# Mutating an antibody Fv against a bacterial lactonase family protein

Target, a bacterial lactonase family protein: MTISDADARPRAVLGYLPDGTTNLVFADAQGTSRAVVGVEPDGSTHALFSDRAGKIRTLVGVGADGVPSVSVLNENQGGGSPEAP

Starting Fv, with heavy (HC) and light (LC) chains each numbered sequentially: VH: DVQLQESGPSLVKPSQTLSLTCSVTGDSVTRGRWSWIRKFPGNRLEYMGYVDDSGDAYYNPSLKSRISITRDTSKNQYYLDLNSVTTEDTATYYCANPSYNYWGQGTLVTVSA VL: DIVLTQSPATLSVTPGNSVSLSCRASQSVDHYLHWYQQKSHESPRLLIKFVVFLLSGIPSRFSGSGSGTDFTLSINSVETEDFGMYFCQQLTQLPITFGGGTKLEIK

The two are predicted to dock like this:
């Protein structure tokens, strides 16, 4: 299920990935995925937010073991300011 | 306490069918996607296919019609059949449910005359 | 098929030093890239999913980064238990494919 803009570029996609993950993806006009919400086959959940280069900068999730996580990443995705739990 | 264990022959002759069994304990083969993955000499991994919770299978197109993956829910097992093998099918074969990070220990199968 | 190219093929490191392993995709895989570790005589083990998500129980010295076609696995202060093979895997489209691997070995 895909919502497209006037130039037929996909802007929102409800998908089912090869591994069985179900997700909802919002893309910008350049085709870059910017926001994602998904449920994985093991029951894990996630929400991912990316910058204009497509790099994930904010992520939240709950693992299959029930453990929540929240991360805020800098432009290099490694040494950024940690998000408090 | 989920365990996956591959069983089957370690040596198969060219043109024969390679048949492997994965025995699963601690979870049901009706839950999720139960895969076969192989590692060739030289460390290349290939995702061969899976059988899912409906009993439907997916096969890597590279294996064409040579592959069959099936299950037996009463025995809690699933199976790989690979027809018409050649020496290029020599590999370590893993049964796996990667979404849950469940892997068997792997079994080396050598195809040799 | 999407080809994943890992470099270097072999990376020698003294324990305590940090390393970065590269994975490049032949076309965009968006964020649908996982990292596996496989030690000698063991099965593959999932370390990182969706580029950046560390699985529970994986040491925090492991991290992932990248997007689209260029991805990196970083290990800060390598420990002796980290030696082995590392594979990237894409799952944006069928067939699911793996990279050729990087062997991390003691210098």
């Amino acid at each position: 299920m895909t919502i497209s803009d006037a130039d037929a570029r996909p802007r929102a996609v409800l998908g089912y990935l090869p591994d069985g993950t179900t997700n909802l993806v919002f893309a910008d006009a350049q085709g870059t995925s910017r926001a994602v919400v998904g449920v994985e086959p093991d029951g894990s959940t996630h929400a991912l937010f990316s910058d204009r280069a497509g790099k994930i900068r904010t992520l939240v999730g709950v693992g299959a073991d029930g453990v929540p996580s929240v991360s805020v990443l800098n432009e290099n995705q490694g040494g950024g300011s940690p998000e408090a739990p | 306490d989920v365990q996956l264990q591959e069983s089957g022959p370690s040596l198969v002759k060219p043109s024969q069918t390679l048949s492997l069994t994965c025995s699963v304990t601690g979870d049901s083969v009706t839950r999720g996607r139960w895969s076969w993955i192989r590692k060739f000499p030289g460390n290349r991994l290939e995702y061969m296919g899976y059988v899912d919770d409906s009993g439907d299978a997916y096969y890597n197109p590279s294996l064409k019609s040579r592959i069959s993956i099936t299950r037996d829910t009463s025995k809690n097992q699933y199976y790989l059949d690979l027809n018409s093998v050649t020496t290029e099918d020599t590999a370590t074969y893993y049964c796996a449910n990667p979404s849950y990070n469940y892997w068997g220990q792997g079994t080396l199968v050598t195809v040799s005359a | 098929d999407i080809v994943l190219t890992q470099s270097p093929a072999t990376l020698s490191v003294t324990p305590g030093n940090s390393v970065s392993l590269s994975c490049r995709a032949s076309q965009s895989v968006d964020h649908y890239l996982h990292w596996y570790q496989q030690k000698s005589h063991e099965s593959p083990r999932l370390l990182i999913k969706f580029v950046v998500f560390l699985l529970s129980g994986i040491p925090s010295r492991f991290s992932g980064s990248g997007s689209g076609t260029d991805f990196t696995l970083s290990i800060n202060s390598v420990e002796t238990e980290d030696f082995g093979m590392y594979f990237c895997q894409q799952l944006t489209q069928l067939p699911i494919t793996f990279g050729g691997g990087t062997k991390l070995e003691i210098k």

All structures and effects on binding here were computed predictions, not measurements.

## Round 1: HC Tyr100 to lysine

With lysine in place of HC Tyr100, predicted affinity came out even with the starting design. In CDR-H3, tyrosine had hydrogen-bonded to the backbone of target Pro41 and rested against Pro41 and Asp42. Lysine kept only the Asp42 contact, suggesting that the ring was dispensable. The starting sequence remained the working design.

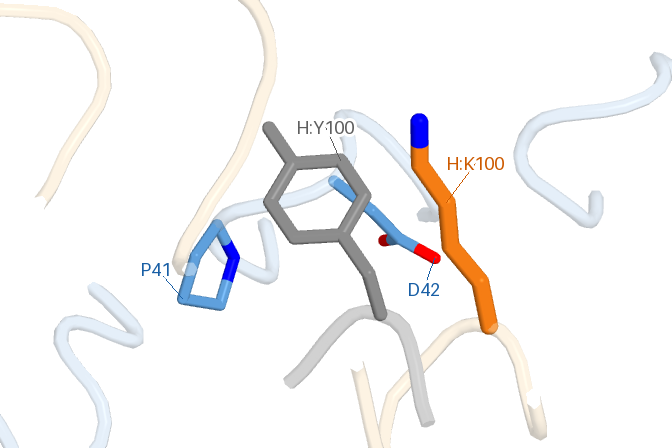
Lysine (orange) in place of HC Tyr100 (gray), beside target Pro41 and Asp42 (blue). Each close-up shows one of several predicted models, with close polar atoms joined by dashes; the discussion ignores those that don't recur across predictions.

## Round 2: HC Arg33 to glutamine, LC Phe53 to lysine

Glutamine in place of HC Arg33, together with lysine in place of LC Phe53, was predicted to make a better binder. In CDR-H1, glutamine lost arginine's contacts with target Tyr16 but still touched Asp19 and hydrogen-bonded to the Pro18 backbone. In CDR-L2, lysine gave up phenylalanine's packing against target His46 and Leu48, kept Leu59 and formed a salt bridge with Glu40. Neither mutation could be credited alone, and both were carried forward.

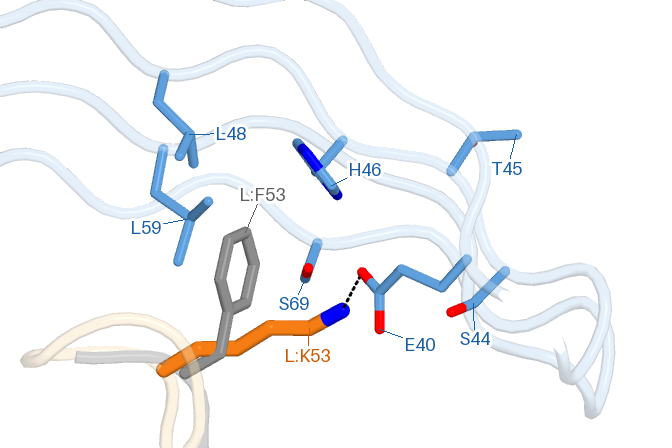
Lysine in place of LC Phe53, near target Glu40, His46, Leu48 and Leu59.

## Round 3: LC Ile96 to methionine

With methionine in place of LC Ile96, the Fv ranked above the working design in predicted binding. This CDR-L3 position had touched only target Pro18, and now reached Asp19 too, perhaps because methionine is longer and more flexible. LC Lys49 also gained a salt bridge with target Asp42. Methionine was kept.

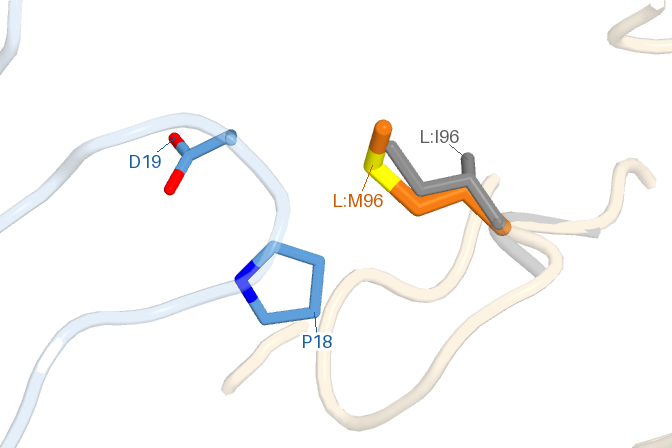
Methionine in place of LC Ile96, beside target Pro18 and Asp19.

## Round 4: LC Tyr32 to isoleucine, LC Leu91 to tyrosine

Isoleucine in place of LC Tyr32, combined with tyrosine in place of LC Leu91, left predicted affinity far behind the working design. In CDR-L1, isoleucine still met target Leu17 but could not hydrogen-bond to Asn23. The new CDR-L3 tyrosine touched target Asp19 as leucine had, while HC Gln33 and LC Met96 lost that contact. The missing bond, the added bulk or both may have been responsible, and the pair was dropped.

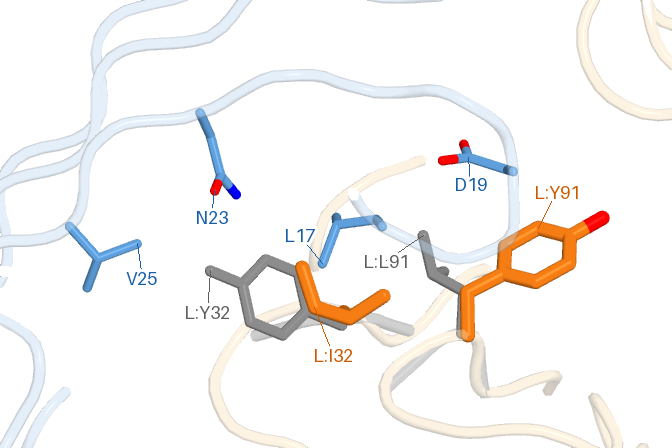
Isoleucine in place of LC Tyr32 and tyrosine in place of LC Leu91, near target Leu17, Asp19 and Asn23.

## Round 5: LC Leu91 to glutamate

Glutamate in place of LC Leu91 was expected to weaken binding. It added contacts with target Leu17 and Pro18 and a hydrogen bond to the Asp19 backbone, but placed a negative charge beside the Asp19 carboxylate. LC Lys49 also switched its salt bridge from target Asp42 to Asp19. Repulsion plausibly outweighed the new contacts, and leucine stayed.

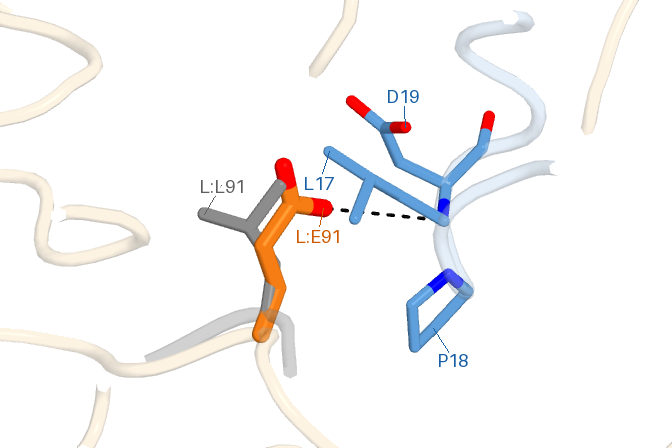
Glutamate in place of LC Leu91, beside target Leu17, Pro18 and Asp19.

## Round 6: LC Val52 to tryptophan

With tryptophan in place of LC Val52, the Fv was predicted to bind far less well than the working design. The CDR-L2 valine had nestled against target Ile56, Leu73 and Gln77. The variant could not be placed reliably on the target, so crowding by the large ring was only an inference. Valine was retained.

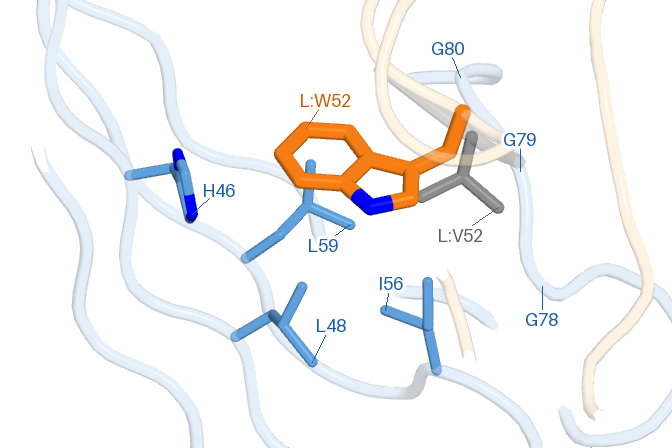
Tryptophan in place of LC Val52, near target His46, Leu48, Ile56 and Leu59.

## Round 7: LC Asp30 to serine

Serine in place of LC Asp30 left predicted affinity about level with the working design. The CDR-L1 aspartate had hydrogen-bonded to target Ser33, which the shorter serine only grazed. That bond apparently contributed little, and the mutation was not adopted.

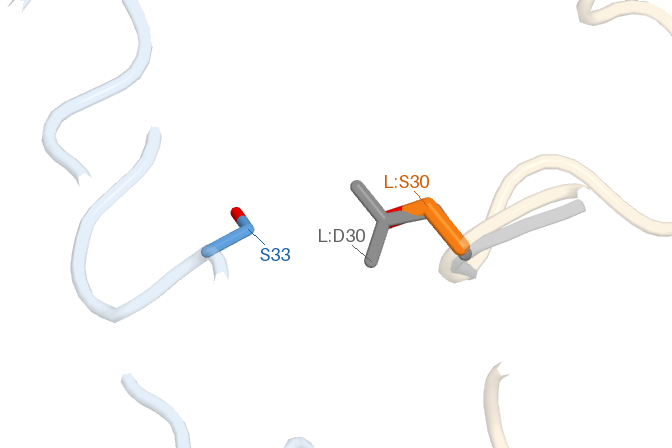
Serine in place of LC Asp30, beside target Ser33.

## Round 8: HC Tyr50 to glycine

Glycine in place of HC Tyr50 was predicted to make a far worse binder. The CDR-H2 tyrosine had only brushed target Pro18. Glycine made no lasting contact, and HC Gln33 lost its packing against target Asp19. These small changes hardly explained the drop, though the ring may have supported neighbouring binder residues. Tyrosine stayed.

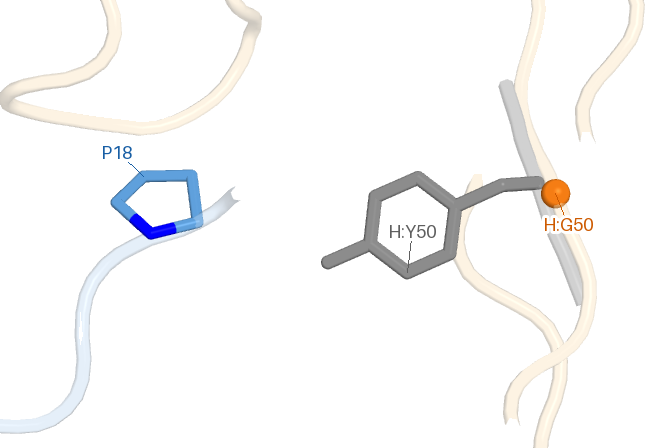
Glycine in place of HC Tyr50, near target Pro18.

## Round 9: HC Ser99 to glycine

With glycine in place of HC Ser99, the Fv was predicted to bind better than the working design. Serine had hydrogen-bonded to the backbone of target Asp19 and packed against Pro41, whereas glycine only skimmed Pro41 and Asp42. The contacts did not explain the gain; CDR-H3 may have benefited from extra room or backbone freedom. Glycine joined the working design.

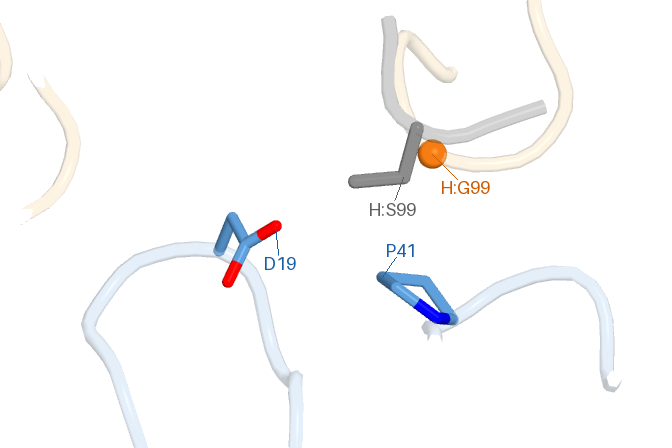
Glycine in place of HC Ser99, near target Asp19 and Pro41.

## Round 10: LC Thr92 to asparagine

The predicted affinity of the variant with asparagine in place of LC Thr92 came out behind the working design. Both residues made only glancing contact with target Pro18 from CDR-L3, offering no local explanation. Elsewhere, LC Val52 lost target Gln77 and LC Ser63 lost its hydrogen bond to the target's Gly78 backbone, hinting at a shifted fit. Threonine was kept.

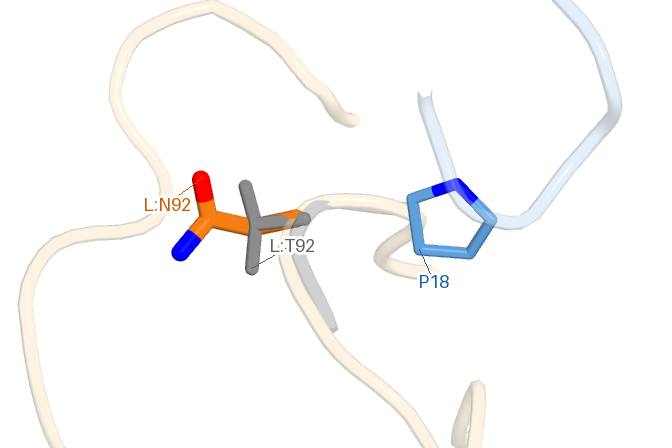
Asparagine in place of LC Thr92, near target Pro18.

## Round 11: HC Gly99 to leucine

Leucine in place of HC Gly99 was expected to be far worse for binding. Glycine had lain lightly against target Pro41 and Asp42, but leucine yielded no trustworthy model of the complex. The predicted order of glycine, serine and then leucine suggested little room for a side chain here. Glycine remained.

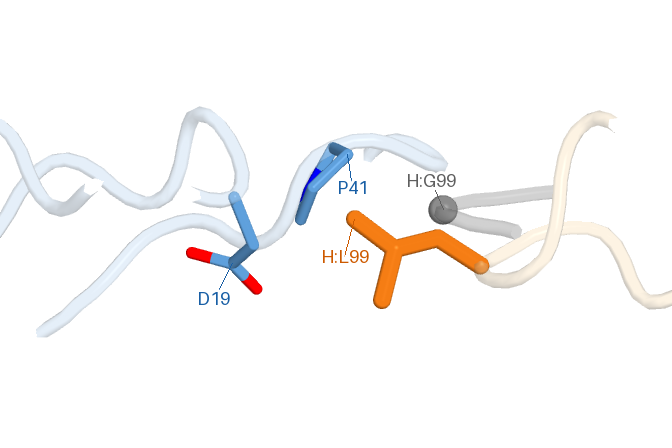
Leucine in place of HC Gly99, overlaid on the earlier design's pose near target Asp19 and Pro41.

## Round 12: LC Lys53 to glutamine

With glutamine in place of LC Lys53, the Fv ranked below the working design in modelled binding. Glutamine still packed against target Leu59 but, being neutral, lost the Glu40 salt bridge, and LC Lys49 lost its bridge to target Asp42. New hydrogen bonds from LC His31 to target Ser50 and the Gly54 backbone apparently did not compensate. Positive charge seemed to matter here, and lysine stayed.

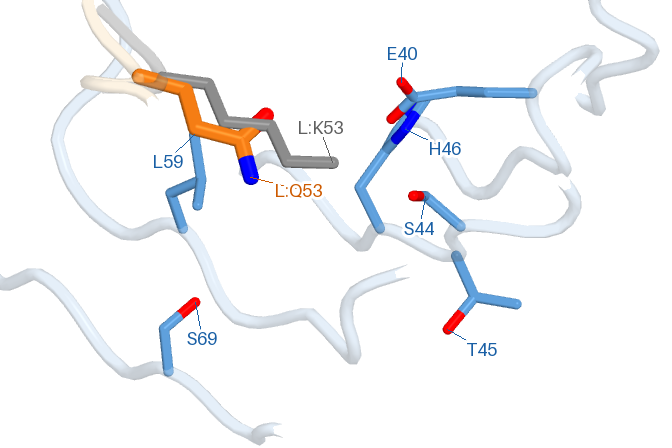
Glutamine in place of LC Lys53, near target Glu40, His46 and Leu59.

## Round 13: LC Lys49 to histidine

Histidine in place of LC Lys49 put predicted affinity far behind the working design. This framework lysine had formed salt bridges with target Glu40 and Asp42. Histidine, shorter and mostly uncharged, only packed against and hydrogen-bonded to Glu40, and LC contacts with target Gln77 and Gly78 also fell away. The acidic patch appeared to need lysine's reach and charge, and the mutation was discarded.

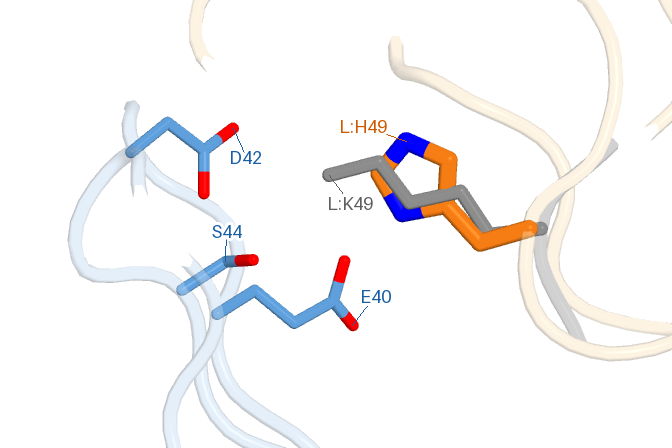
Histidine in place of LC Lys49, near target Glu40, Asp42 and Ser44.

## Round 14: LC Phe50 to glycine, LC Val52 to threonine

Glycine in place of LC Phe50, with threonine in place of LC Val52, was predicted to make a much poorer binder. The CDR-L2 phenylalanine had covered target Glu40 and His46, and valine had met Ile56, Leu73 and Gln77. No dependable bound arrangement emerged. Either losing the ring or adding a hydroxyl at a hydrophobic spot could have hurt, and neither mutation was kept.

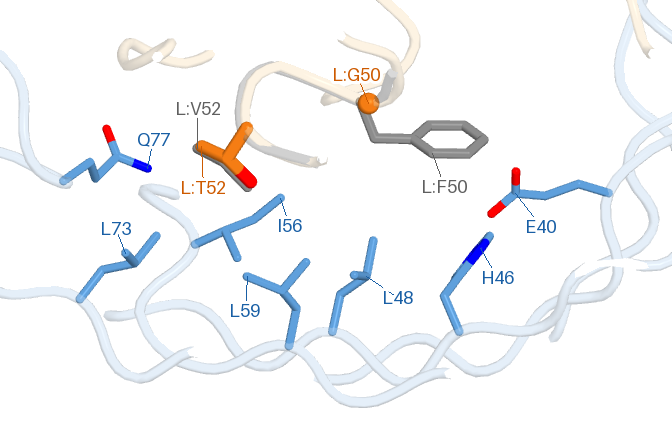
Glycine in place of LC Phe50 and threonine in place of LC Val52, overlaid on the earlier design's pose near target Glu40, His46, Ile56 and Leu73.

## Round 15: LC Val52 to glutamate

With glutamate in place of LC Val52, the Fv ranked far below the working design in computed binding. Glutamate touched target Ile56 but lost Leu73 and Gln77, while LC Ser63, Ser65 and Gly66 let go of the target's Gln77–Gly78 stretch. A charge was probably ill suited to this largely nonpolar surface, and valine stayed.

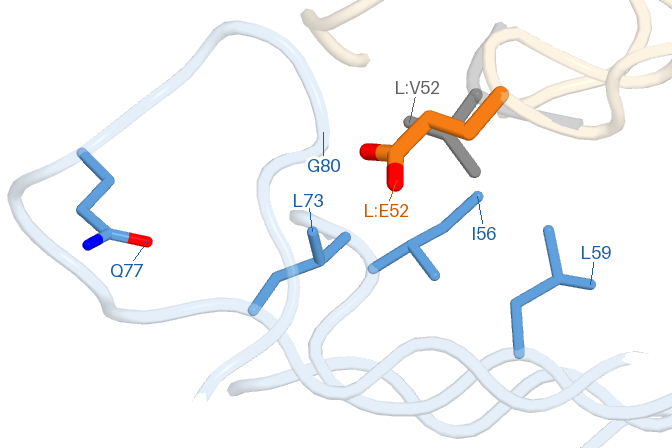
Glutamate in place of LC Val52, near target Ile56, Leu59, Leu73 and Gln77.

## What the predictions favored

The best design, reached in round 9, carried HC Gln33, HC Gly99, LC Lys53 and LC Met96. Its interface was confidently modelled, and it was predicted to bind far better than the starting Fv.

Final sequence: VH: DVQLQESGPSLVKPSQTLSLTCSVTGDSVTRGQWSWIRKFPGNRLEYMGYVDDSGDAYYNPSLKSRISITRDTSKNQYYLDLNSVTTEDTATYYCANPGYNYWGQGTLVTVSA VL: DIVLTQSPATLSVTPGNSVSLSCRASQSVDHYLHWYQQKSHESPRLLIKFVVKLLSGIPSRFSGSGSGTDFTLSINSVETEDFGMYFCQQLTQLPMTFGGGTKLEIK

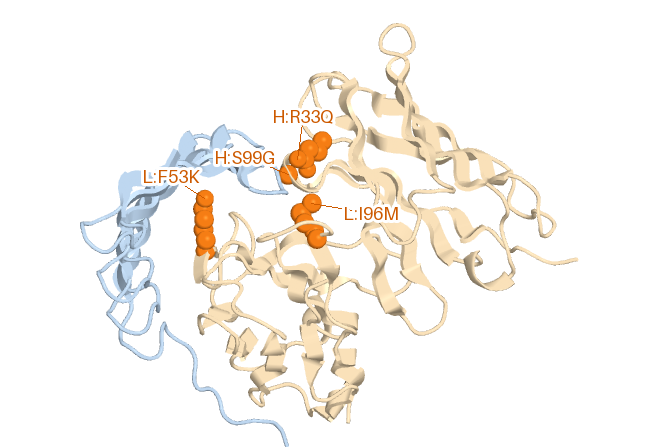
The final complex, with the target pale blue, the binder pale orange and side chains that differ from the start as orange spheres.

The light chain carried most of the modelled interface. The predictions favored lysines at LC 49 and 53, facing the acidic patch of target Glu40 and Asp42, and a small nonpolar valine at LC 52 against target Ile56 and Leu73. Around target Pro18 and Asp19, they favored uncharged side chains: leucine at LC 91, threonine at LC 92, methionine at LC 96 and tyrosine at HC 50. HC 99 did best as glycine.

LC Tyr32, LC Phe50 and HC Gln33 also belonged to the favored interface, though none was tested alone. HC 100 and LC 30 each tolerated a substitution. The predictions argued against bulk at HC 99 or LC 52, negative charge at LC 52 or 91, stripping the ring from HC 50, and removing positive charge opposite target Glu40.